Scientist: The target is the flagellar protein FliL from Pseudohongiella sp., with this sequence: MCRPARQPSPPVRDKTLISITKVNKFWLAAAGIMAALSMTPALVTAAAPAPADNGMANMIYYSLGPSFITNYDGAGRLKYLKTDVSVRIEPGTASMLERHLPYIRNRLVTLLSAQLEEDLTSIRGKEQLRADALNEIKQALDMLERPGASSQLINLYFTSFVIQR

The starting binder is this minibinder: SRRRIFYLEVEKRDGNATIILTMTSGGLKLIAPYTPEGLERGFDALIREVERRIEEEEDEDEREDLENARGMLEFAKRVYLREARQ

Predicted starting complex, target first:
């Protein structure tokens, strides 16, 4: 009696494209941003940067990719948040952000997961988080590109913020 | 004292959702249609897989990680289904 070595056929996929893939630790740093690189810029881009004397007229909002879903309270059990993050930039900054988006997103995941519940639920705590997140990205650009690369990264905004306790 | 990193993202592309769960010990990835039905089935499939791994896992620390992953998937399912149905 021959015993086939073949595993059972895969599940039916006619209505849902389901592929569950185990990702080992080495690929985690890269995997978190594949989605962001495959999309065209999510925001309207101005045709050209205005001269410096035009102030902030040429600024755009740039999305930092799909929503962040993380723990908080130092990866506390059953404490989850979801947030969307955008930055206000001169359009010329977008390519630097796109180039380093995996690193930037990883830094923001670390920052968000370290937040205490009291910091996420107070006006002052959220403002400090916004400032810290902005500073993380500015430091990343200045380190990975060149000193002063972040000069036209103006502000950061949480455009959605959902917490579960 | 160990650092535990858990995050989940859902990328929408070409009408599909790519759901990526990242854990300290590894991750899971699934692709489903970006519809209420597709998202529900996709999250439920990931939750069933995590529950299966919980039943098989002998290491208590790894089991705690899997429990957190299950909760994160349930949270994400709730939030994304609410947004998809609006």
């Amino acid at each position: 009696m021959c015993r086939p070595a073949r595993q059972p056929s895969p599940p039916v996929r006619d209505k849902t494209l389901i592929s569950i893939t185990k990702v080992n630790k080495f690929w985690l740093a890269a995997a978190g941003i594949m989605a962001a690189l495959s999309m065209t810029p999510a925001l309207v881009t101005a045709a050209a940067p205005a001269p410096a004397d035009n102030g902030m007229a040429n600024m755009i909002y740039y999305s930092l990719g799909p929503s962040f879903i993380t723990n908080y309270d130092g990866a506390g059990r059953l404490k989850y948040l979801k947030t969307d993050v955008s930055v206000r930039i001169e359009p010329g900054t977008a390519s630097m952000l796109e180039r380093h988006l995996p690193y930037i997103r990883n830094r923001l995941v670390t920052l968000l997961s370290a937040q205490l519940e009291e910091d996420l639920t107070s006006i002052r705590g959220k403002e400090q988080l916004r400032a810290d997140a902005l500073n993380e990205i500015k430091q990343a650009l200045d380190m990975l590109e060149r000193p002063g690369a972040s000069s036209q990264l103006i502000n950061l905004y949480f455009t959605s913020f959902v917490i579960q306790r | 004292s160990r650092r535990r990193i858990f995050y989940l993202e859902v990328e929408k592309r070409d009408g599909n959702a790519t759901i990526i769960l990242t854990m300290t010990s590894g991750g899971l990835k699934l692709i489903a249609p970006y519809t209420p039905e597709g998202l529900e089935r996709g999250f439920d499939a990931l939750i069933r897989e995590v529950e299966r791994r919980i039943e098989e896992e002998e290491d208590e620390d790894e089991r705690e990680d899997l429990e957190n992953a299950r909760g994160m998937l349930e949270f994400a399912k709730r939030v994304y289904l609410r947004e998809a149905r609006q």

Every structure and effect here is computed rather than measured, with effects based on a model's assessment of the interface.

Suppose F75W and R78P were introduced into the binder. What would happen to its predicted binding?

Colleague: It would probably weaken sharply. In the binder's second helix, F75 nestles among target I69, Y80, L81, K82, V162 and Q164. Tryptophan keeps most of these but loses V162. Proline removes R78's hydrogen bond to target Q164 and may distort the helix. Either could be responsible.

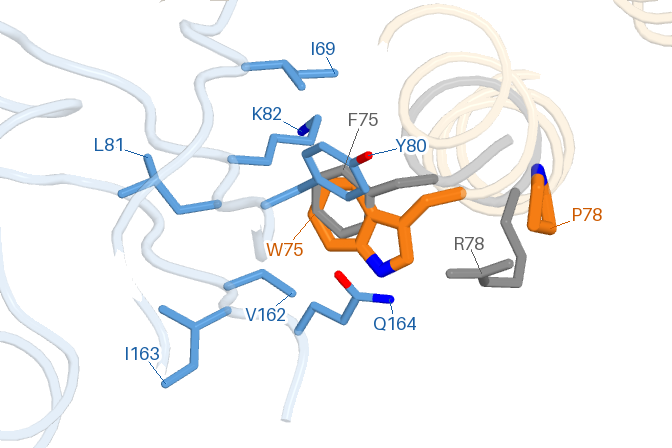
F75W and R78P near target I69, Y80, K82, V162 and Q164, with old side chains gray, new ones orange and target residues blue. Dashes in these pictures mark polar contacts in a single prediction; the description keeps to bonds found in a majority of the models.

Scientist: Judge the R4Y and V10K variant: does predicted binding drop?

Colleague: Yes, steeply. Y4, in a loop, only grazes target N71, while K10 loses valine's faint contact with target P66. The binder's first strand also loses Y7's contact with target V109, L8's backbone pairing with I69 and E9's salt bridge to R105. That loosened strand may explain the drop.

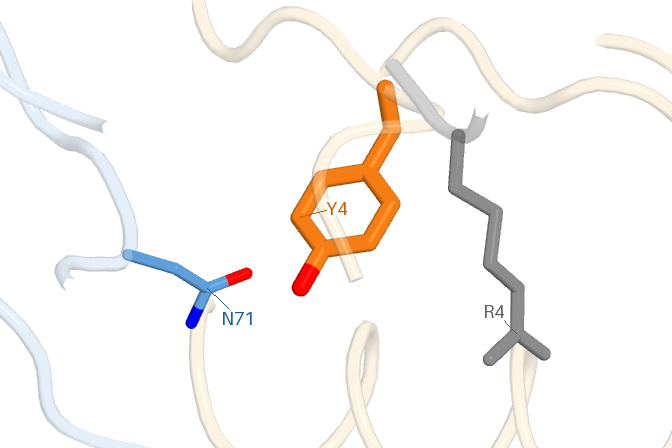
R4Y beside target N71, with the old binder laid onto the new pose.

Scientist: Do A32S and R78Y bring about stronger predicted binding than the running best?

Colleague: No, it weakens greatly. In the third strand, A32 brushes target T16 and L17, and serine is similarly peripheral, near L17 and I18. Y78 loses the hydrogen bond to target Q164. Both variants replacing R78 fare badly, suggesting that bond matters, though neither isolates it.

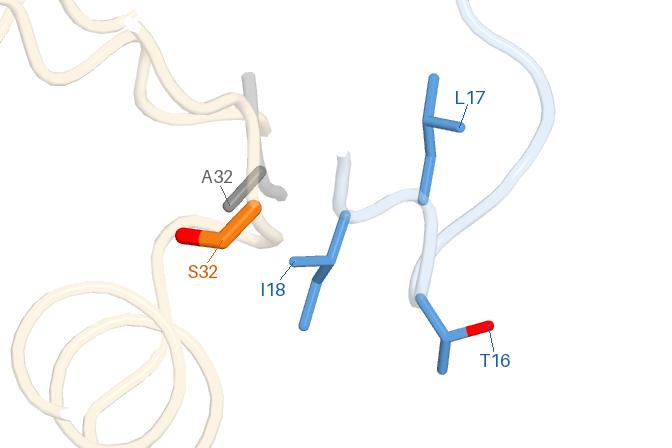
A32S beside target T16, L17 and I18.

Scientist: Is the N68K variant expected to be a poorer binder than the running best?

Colleague: Yes, far poorer, so the starting design stays. N68, in the second helix, has a backbone hydrogen bond to target Y80. With lysine, the model cannot place the binder reliably. Perhaps a long, positive side chain fits badly near target R77.

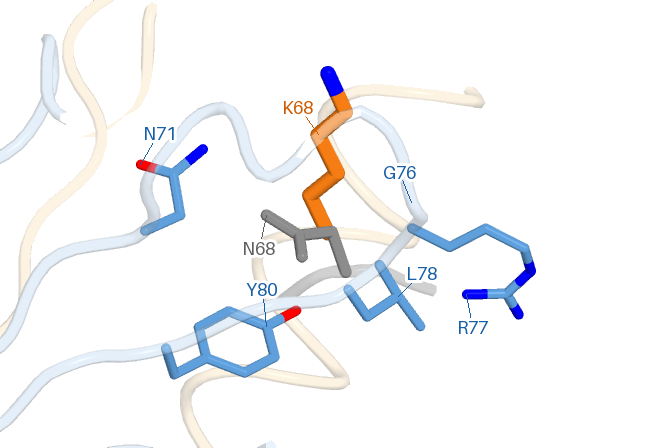
N68K near target N71, R77, L78 and Y80.

Scientist: Suppose P33E were introduced. How would predicted binding respond?

Colleague: It would likely improve, making this the running best. P33, in the third strand, rests against target T16. Glutamate instead lightly touches target R13 and K15, whose positive charges may suit it. The binder also repositions: L46 and E49 meet target I18, while backbone bonds to target T21 and V23 disappear. The benefit could be indirect.

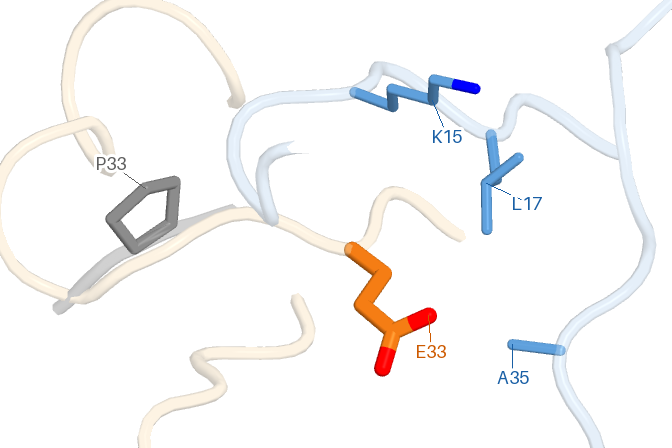
P33E near target K15, L17 and A35, with the old binder laid onto the new pose.

Scientist: Judge R4Y with L46E: does predicted binding fall?

Colleague: Yes, a long way. Y4 keeps arginine's backbone hydrogen bond to target N71. In the first helix, L46 lies against target I18, which glutamate hardly reaches. The binder moves, and its N68 loses contact with target G76 and one hydrogen bond to Y80. Charging a hydrophobic contact may be costly, but R4Y appears in another poor variant too.

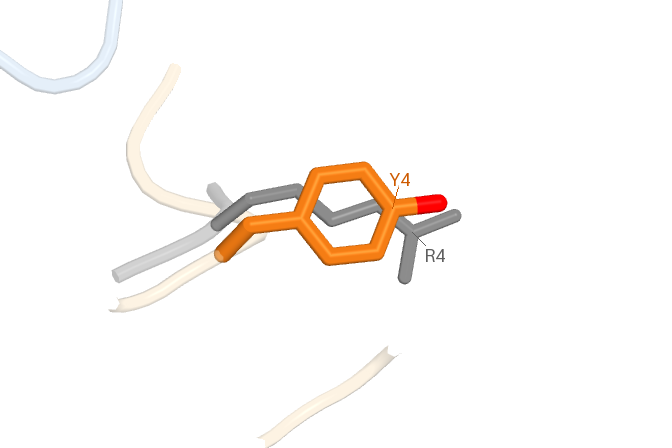
R4Y, with no target residue close enough to be drawn.

Scientist: Do E9Q and N68H give stronger predicted binding than the running best?

Colleague: No, it weakens. Q9 reaches target P66 but reduces the salt bridge with R105 to a neutral hydrogen bond. H68 keeps the backbone bond to target Y80, yet loses asparagine's other bond there and trades packing against G76, R77 and Y80 for L78. As with lysine, a larger residue may fit poorly at 68, though the lost charge pair could also explain this.

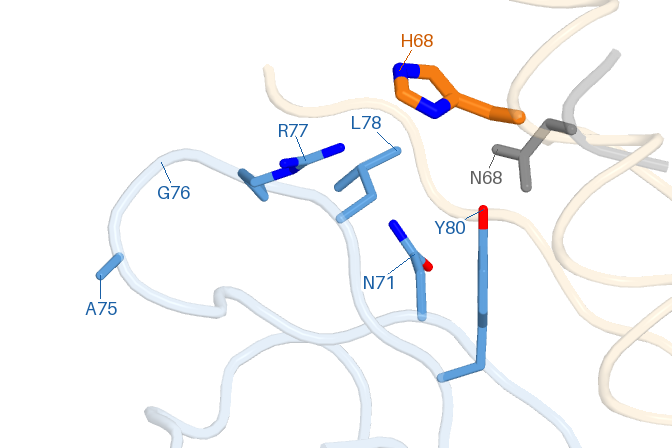
N68H among target G76, R77, L78 and Y80.

Scientist: Is the E11Y and K29R variant predicted to be a poorer binder?

Colleague: No, a better one, and both substitutions carry forward. E11, in the first strand, has no stable contact, whereas tyrosine lies against target S38 and P66. In the third strand, K29 skims target S19 and I20, while arginine settles against M34. Binder Y80 also gains contact with target K82. Added packing plausibly helps, but neither substitution can claim the credit alone.

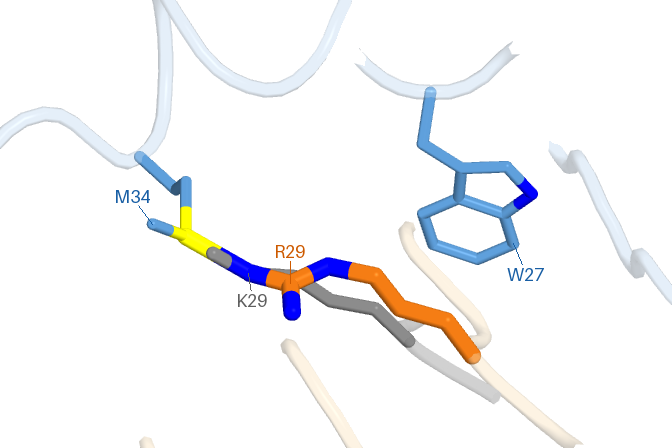
K29R near target W27 and M34.

Scientist: Suppose A45I and E83K went in. What would the prediction be?

Colleague: Binding would probably weaken severely, and the binder's placement becomes uncertain. A45, in the first helix, has no lasting target contact, but E83, in the second, forms a salt bridge with target K82. Lysine would turn that attraction into repulsion. The bulkier I45 might also disturb the binder's fold.

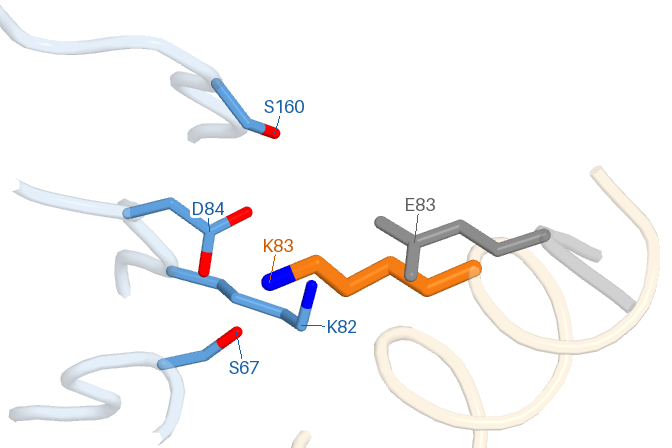
E83K near target K82 and D84, with the variant laid onto the earlier design's pose.

Scientist: Judge R3K with E67K: does predicted binding decline?

Colleague: No, it holds steady, and neither is kept. In the opening loop, R3 brushes target D73 and G74, and lysine only G74. In the second helix, K67 lies against target R77 more fully than glutamate does. Binder E64 gains a salt bridge to R77 as the complex adjusts, perhaps offsetting the like charges.

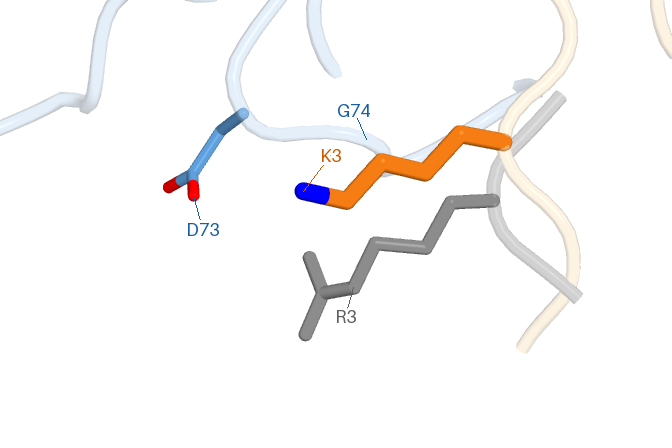
R3K beside target D73 and G74.

Scientist: Does R13K strengthen predicted binding?

Colleague: No, it about matches the running best, which stays. Binder R13, in the first strand, contacts target S38, while lysine just reaches T40. The binder shifts and its M72 loses contact with target N71, apparently at little cost.

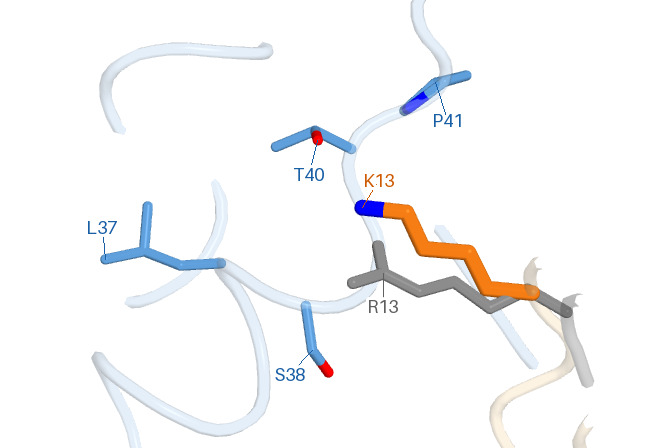
R13K near target L37, S38, T40 and P41.

Scientist: Is the Y34D and V79E variant expected to bind more poorly?

Colleague: No, it is predicted to bind better and becomes the running best. Loop residue Y34 lies against target D14, a contact that aspartate gives up. In the second helix, E79 keeps valine's packing against target K82 and adds an opposite charge. That may help, although no salt bridge appears, Y34D comes with it and the binder moves.

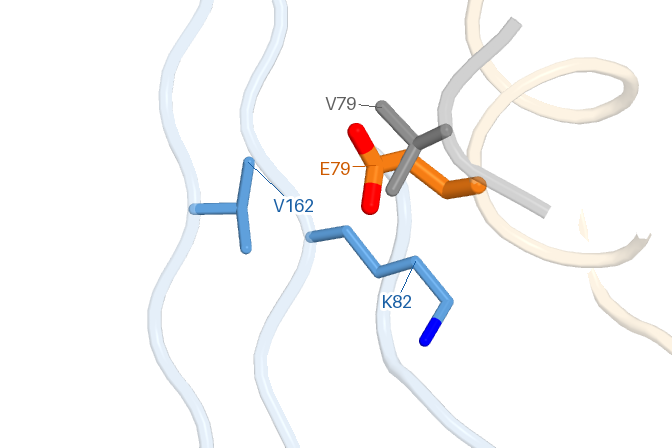
V79E beside target K82 and V162.

Scientist: Suppose E49F were introduced. What would predicted binding do?

Colleague: Probably change little, so it is not kept. E49, in the first helix, now has no persistent contact. Phenylalanine reaches target I18 and I20 as the binder resettles. The hydrophobic match looks sensible, but extra contact need not improve the prediction.

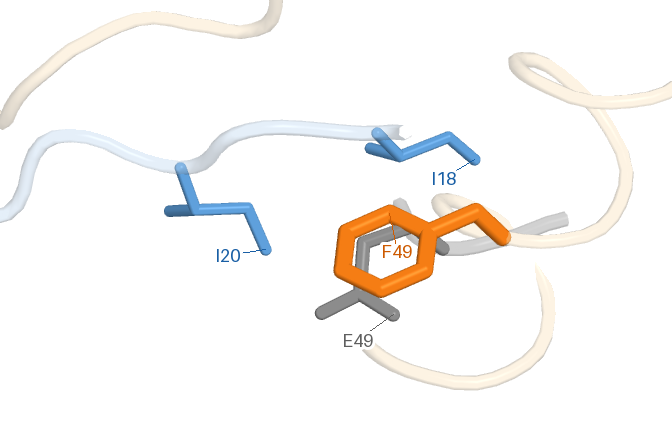
E49F beside target I18 and I20.

Scientist: Judge Y7W: does predicted binding drop?

Colleague: No, it stays level, and tyrosine remains. Both rings sit against target T70 and V109 from the binder's first strand, despite some repositioning. This site seems to accept either aromatic without rewarding extra size.

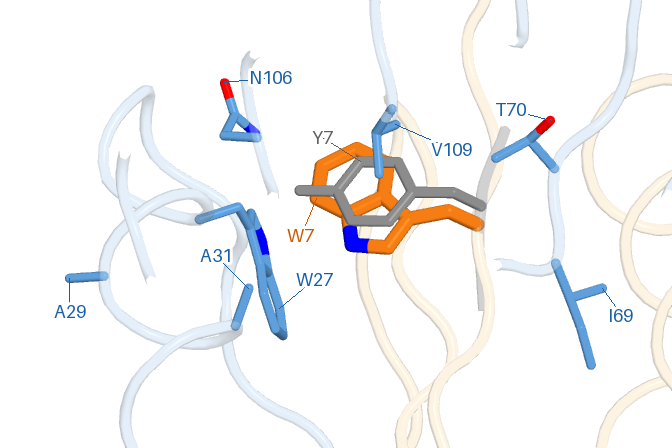
Y7W near target I69, T70, N106 and V109.

Scientist: Does L28I yield stronger predicted binding?

Colleague: No, much the same, so leucine stays. L28, in the third strand, contacts target I20 in the starting design, but by now neither it nor isoleucine holds a target contact. The binder shifts, yet the swap has little interface to affect.

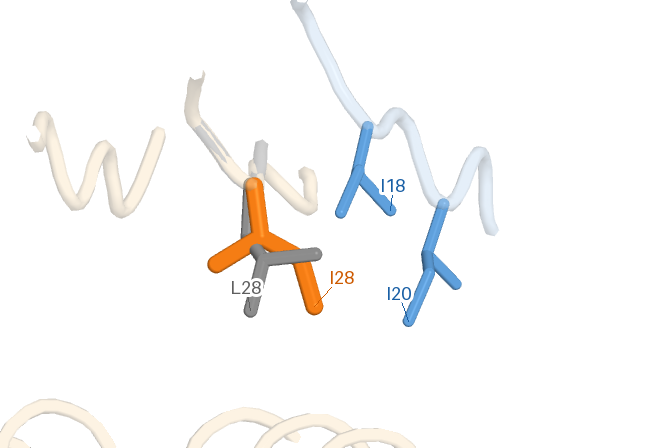
L28I near target I18 and I20, with the old binder laid onto the new pose.

Scientist: Is L30R predicted to be a poorer binder?

Colleague: No, an equivalent one, and it is not adopted. The placement changes, but neither leucine nor arginine at this third-strand position engages the target consistently. That may be why even a new charge is tolerated.

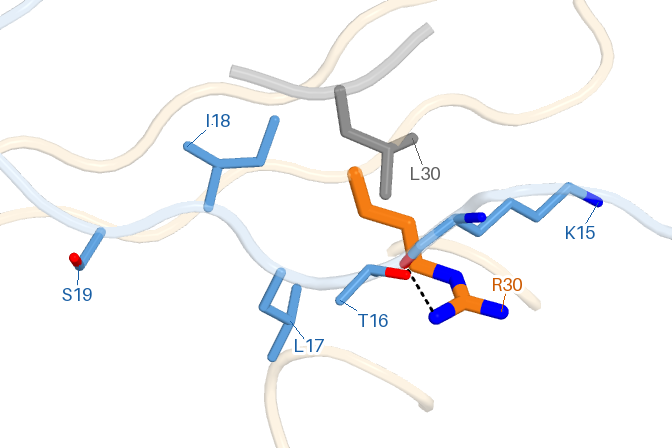
L30R near target T16, L17, I18 and S19.

Scientist: Suppose F75L and E79R were introduced. What would happen to predicted binding?

Colleague: It would probably fall sharply, with no dependable arrangement of the complex. Leucine removes the ring lying between target I69, Y80 and V162, and arginine puts a positive charge where E79 meets target K82. Poorer filling and repulsion are both plausible causes.

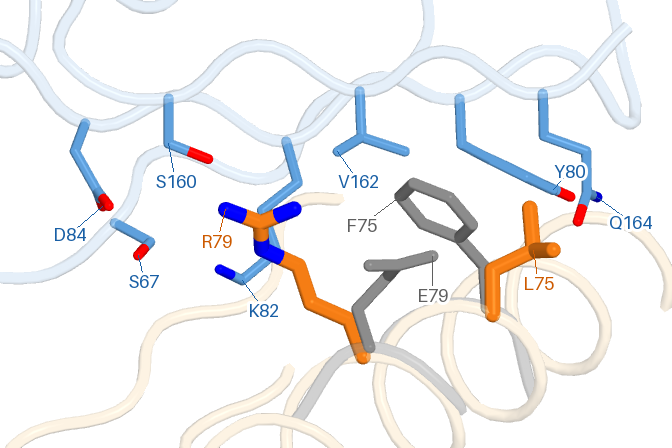
F75L and E79R near target Y80, K82, V162 and Q164, with the variant laid onto the earlier design's pose.

Scientist: Judge R4F with L8E: does predicted binding drop?

Colleague: Yes, heavily. F4 loses the backbone hydrogen bond to target N71, merely brushing it and A75. E8 loses leucine's packing and backbone pairing with target I69, only grazing S67 and R105. The binder shifts, and its F6 loses its hydrogen bonds to N71 too. The first strand appears to peel away, perhaps because glutamate suits I69 poorly, though R4F may contribute.

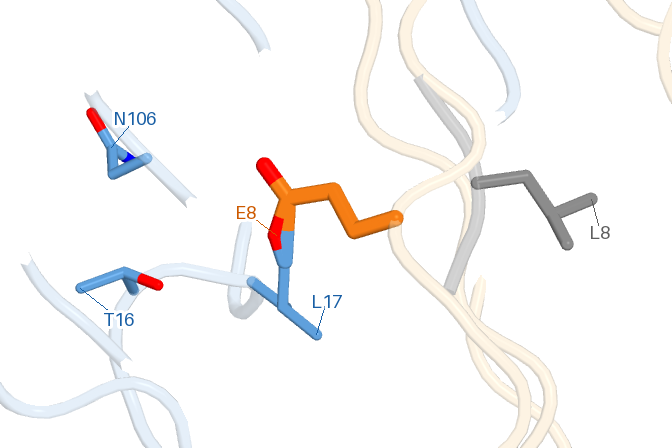
L8E near target T16, L17 and N106, with the old binder laid onto the new pose.

Scientist: Which design comes out best overall?

Colleague: The one carrying E11Y, K29R, P33E, Y34D and V79E. It is predicted to bind far better than the start, with a confidently modelled interface. Its sequence is: SRRRIFYLEVYKRDGNATIILTMTSGGLRLIAEDTPEGLERGFDALIREVERRIEEEEDEDEREDLENARGMLEFAKREYLREARQ

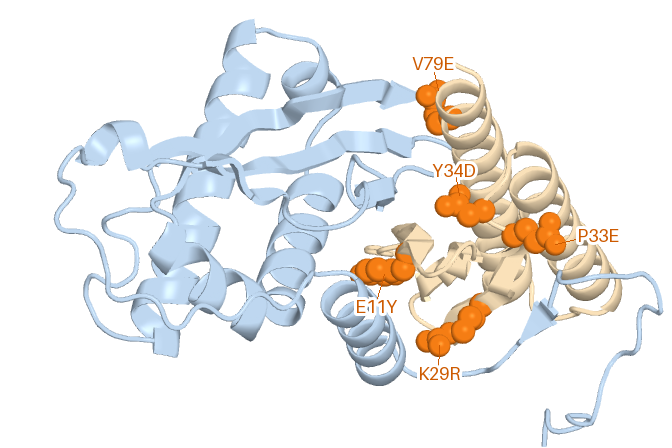
The whole final complex, with the target pale blue, the binder pale orange and side chains that differ from the start as orange spheres.

Scientist: What does this target want from a binder?

Colleague: The predictions favor a strand and a helix gripping the region around target I69. The strand pairs its backbone with target N71 and I69 through F6 and L8. It carries an aromatic at 7 against target T70 and V109, a hydrophobic residue at 8, an acid at 9 for R105 and tyrosine at 11 against P66. Binder I31 adds backbone pairing with target L17.

On the helix, they favor compact asparagine at 68 and methionine at 72 beside target Y80, phenylalanine at 75, arginine at 78 for target Q164, and acids at 79 and 83 around target K82, which binder Y80 also touches. Away from the helix, glutamate is preferred over proline at 33.

They argue against lysine at 68, positive charges facing target K82, replacing R4 with an aromatic, resizing F75, removing R78, and putting acids at hydrophobic positions 8 and 46. Apart from N68K, those warnings come from paired substitutions, so the individual causes remain inferences.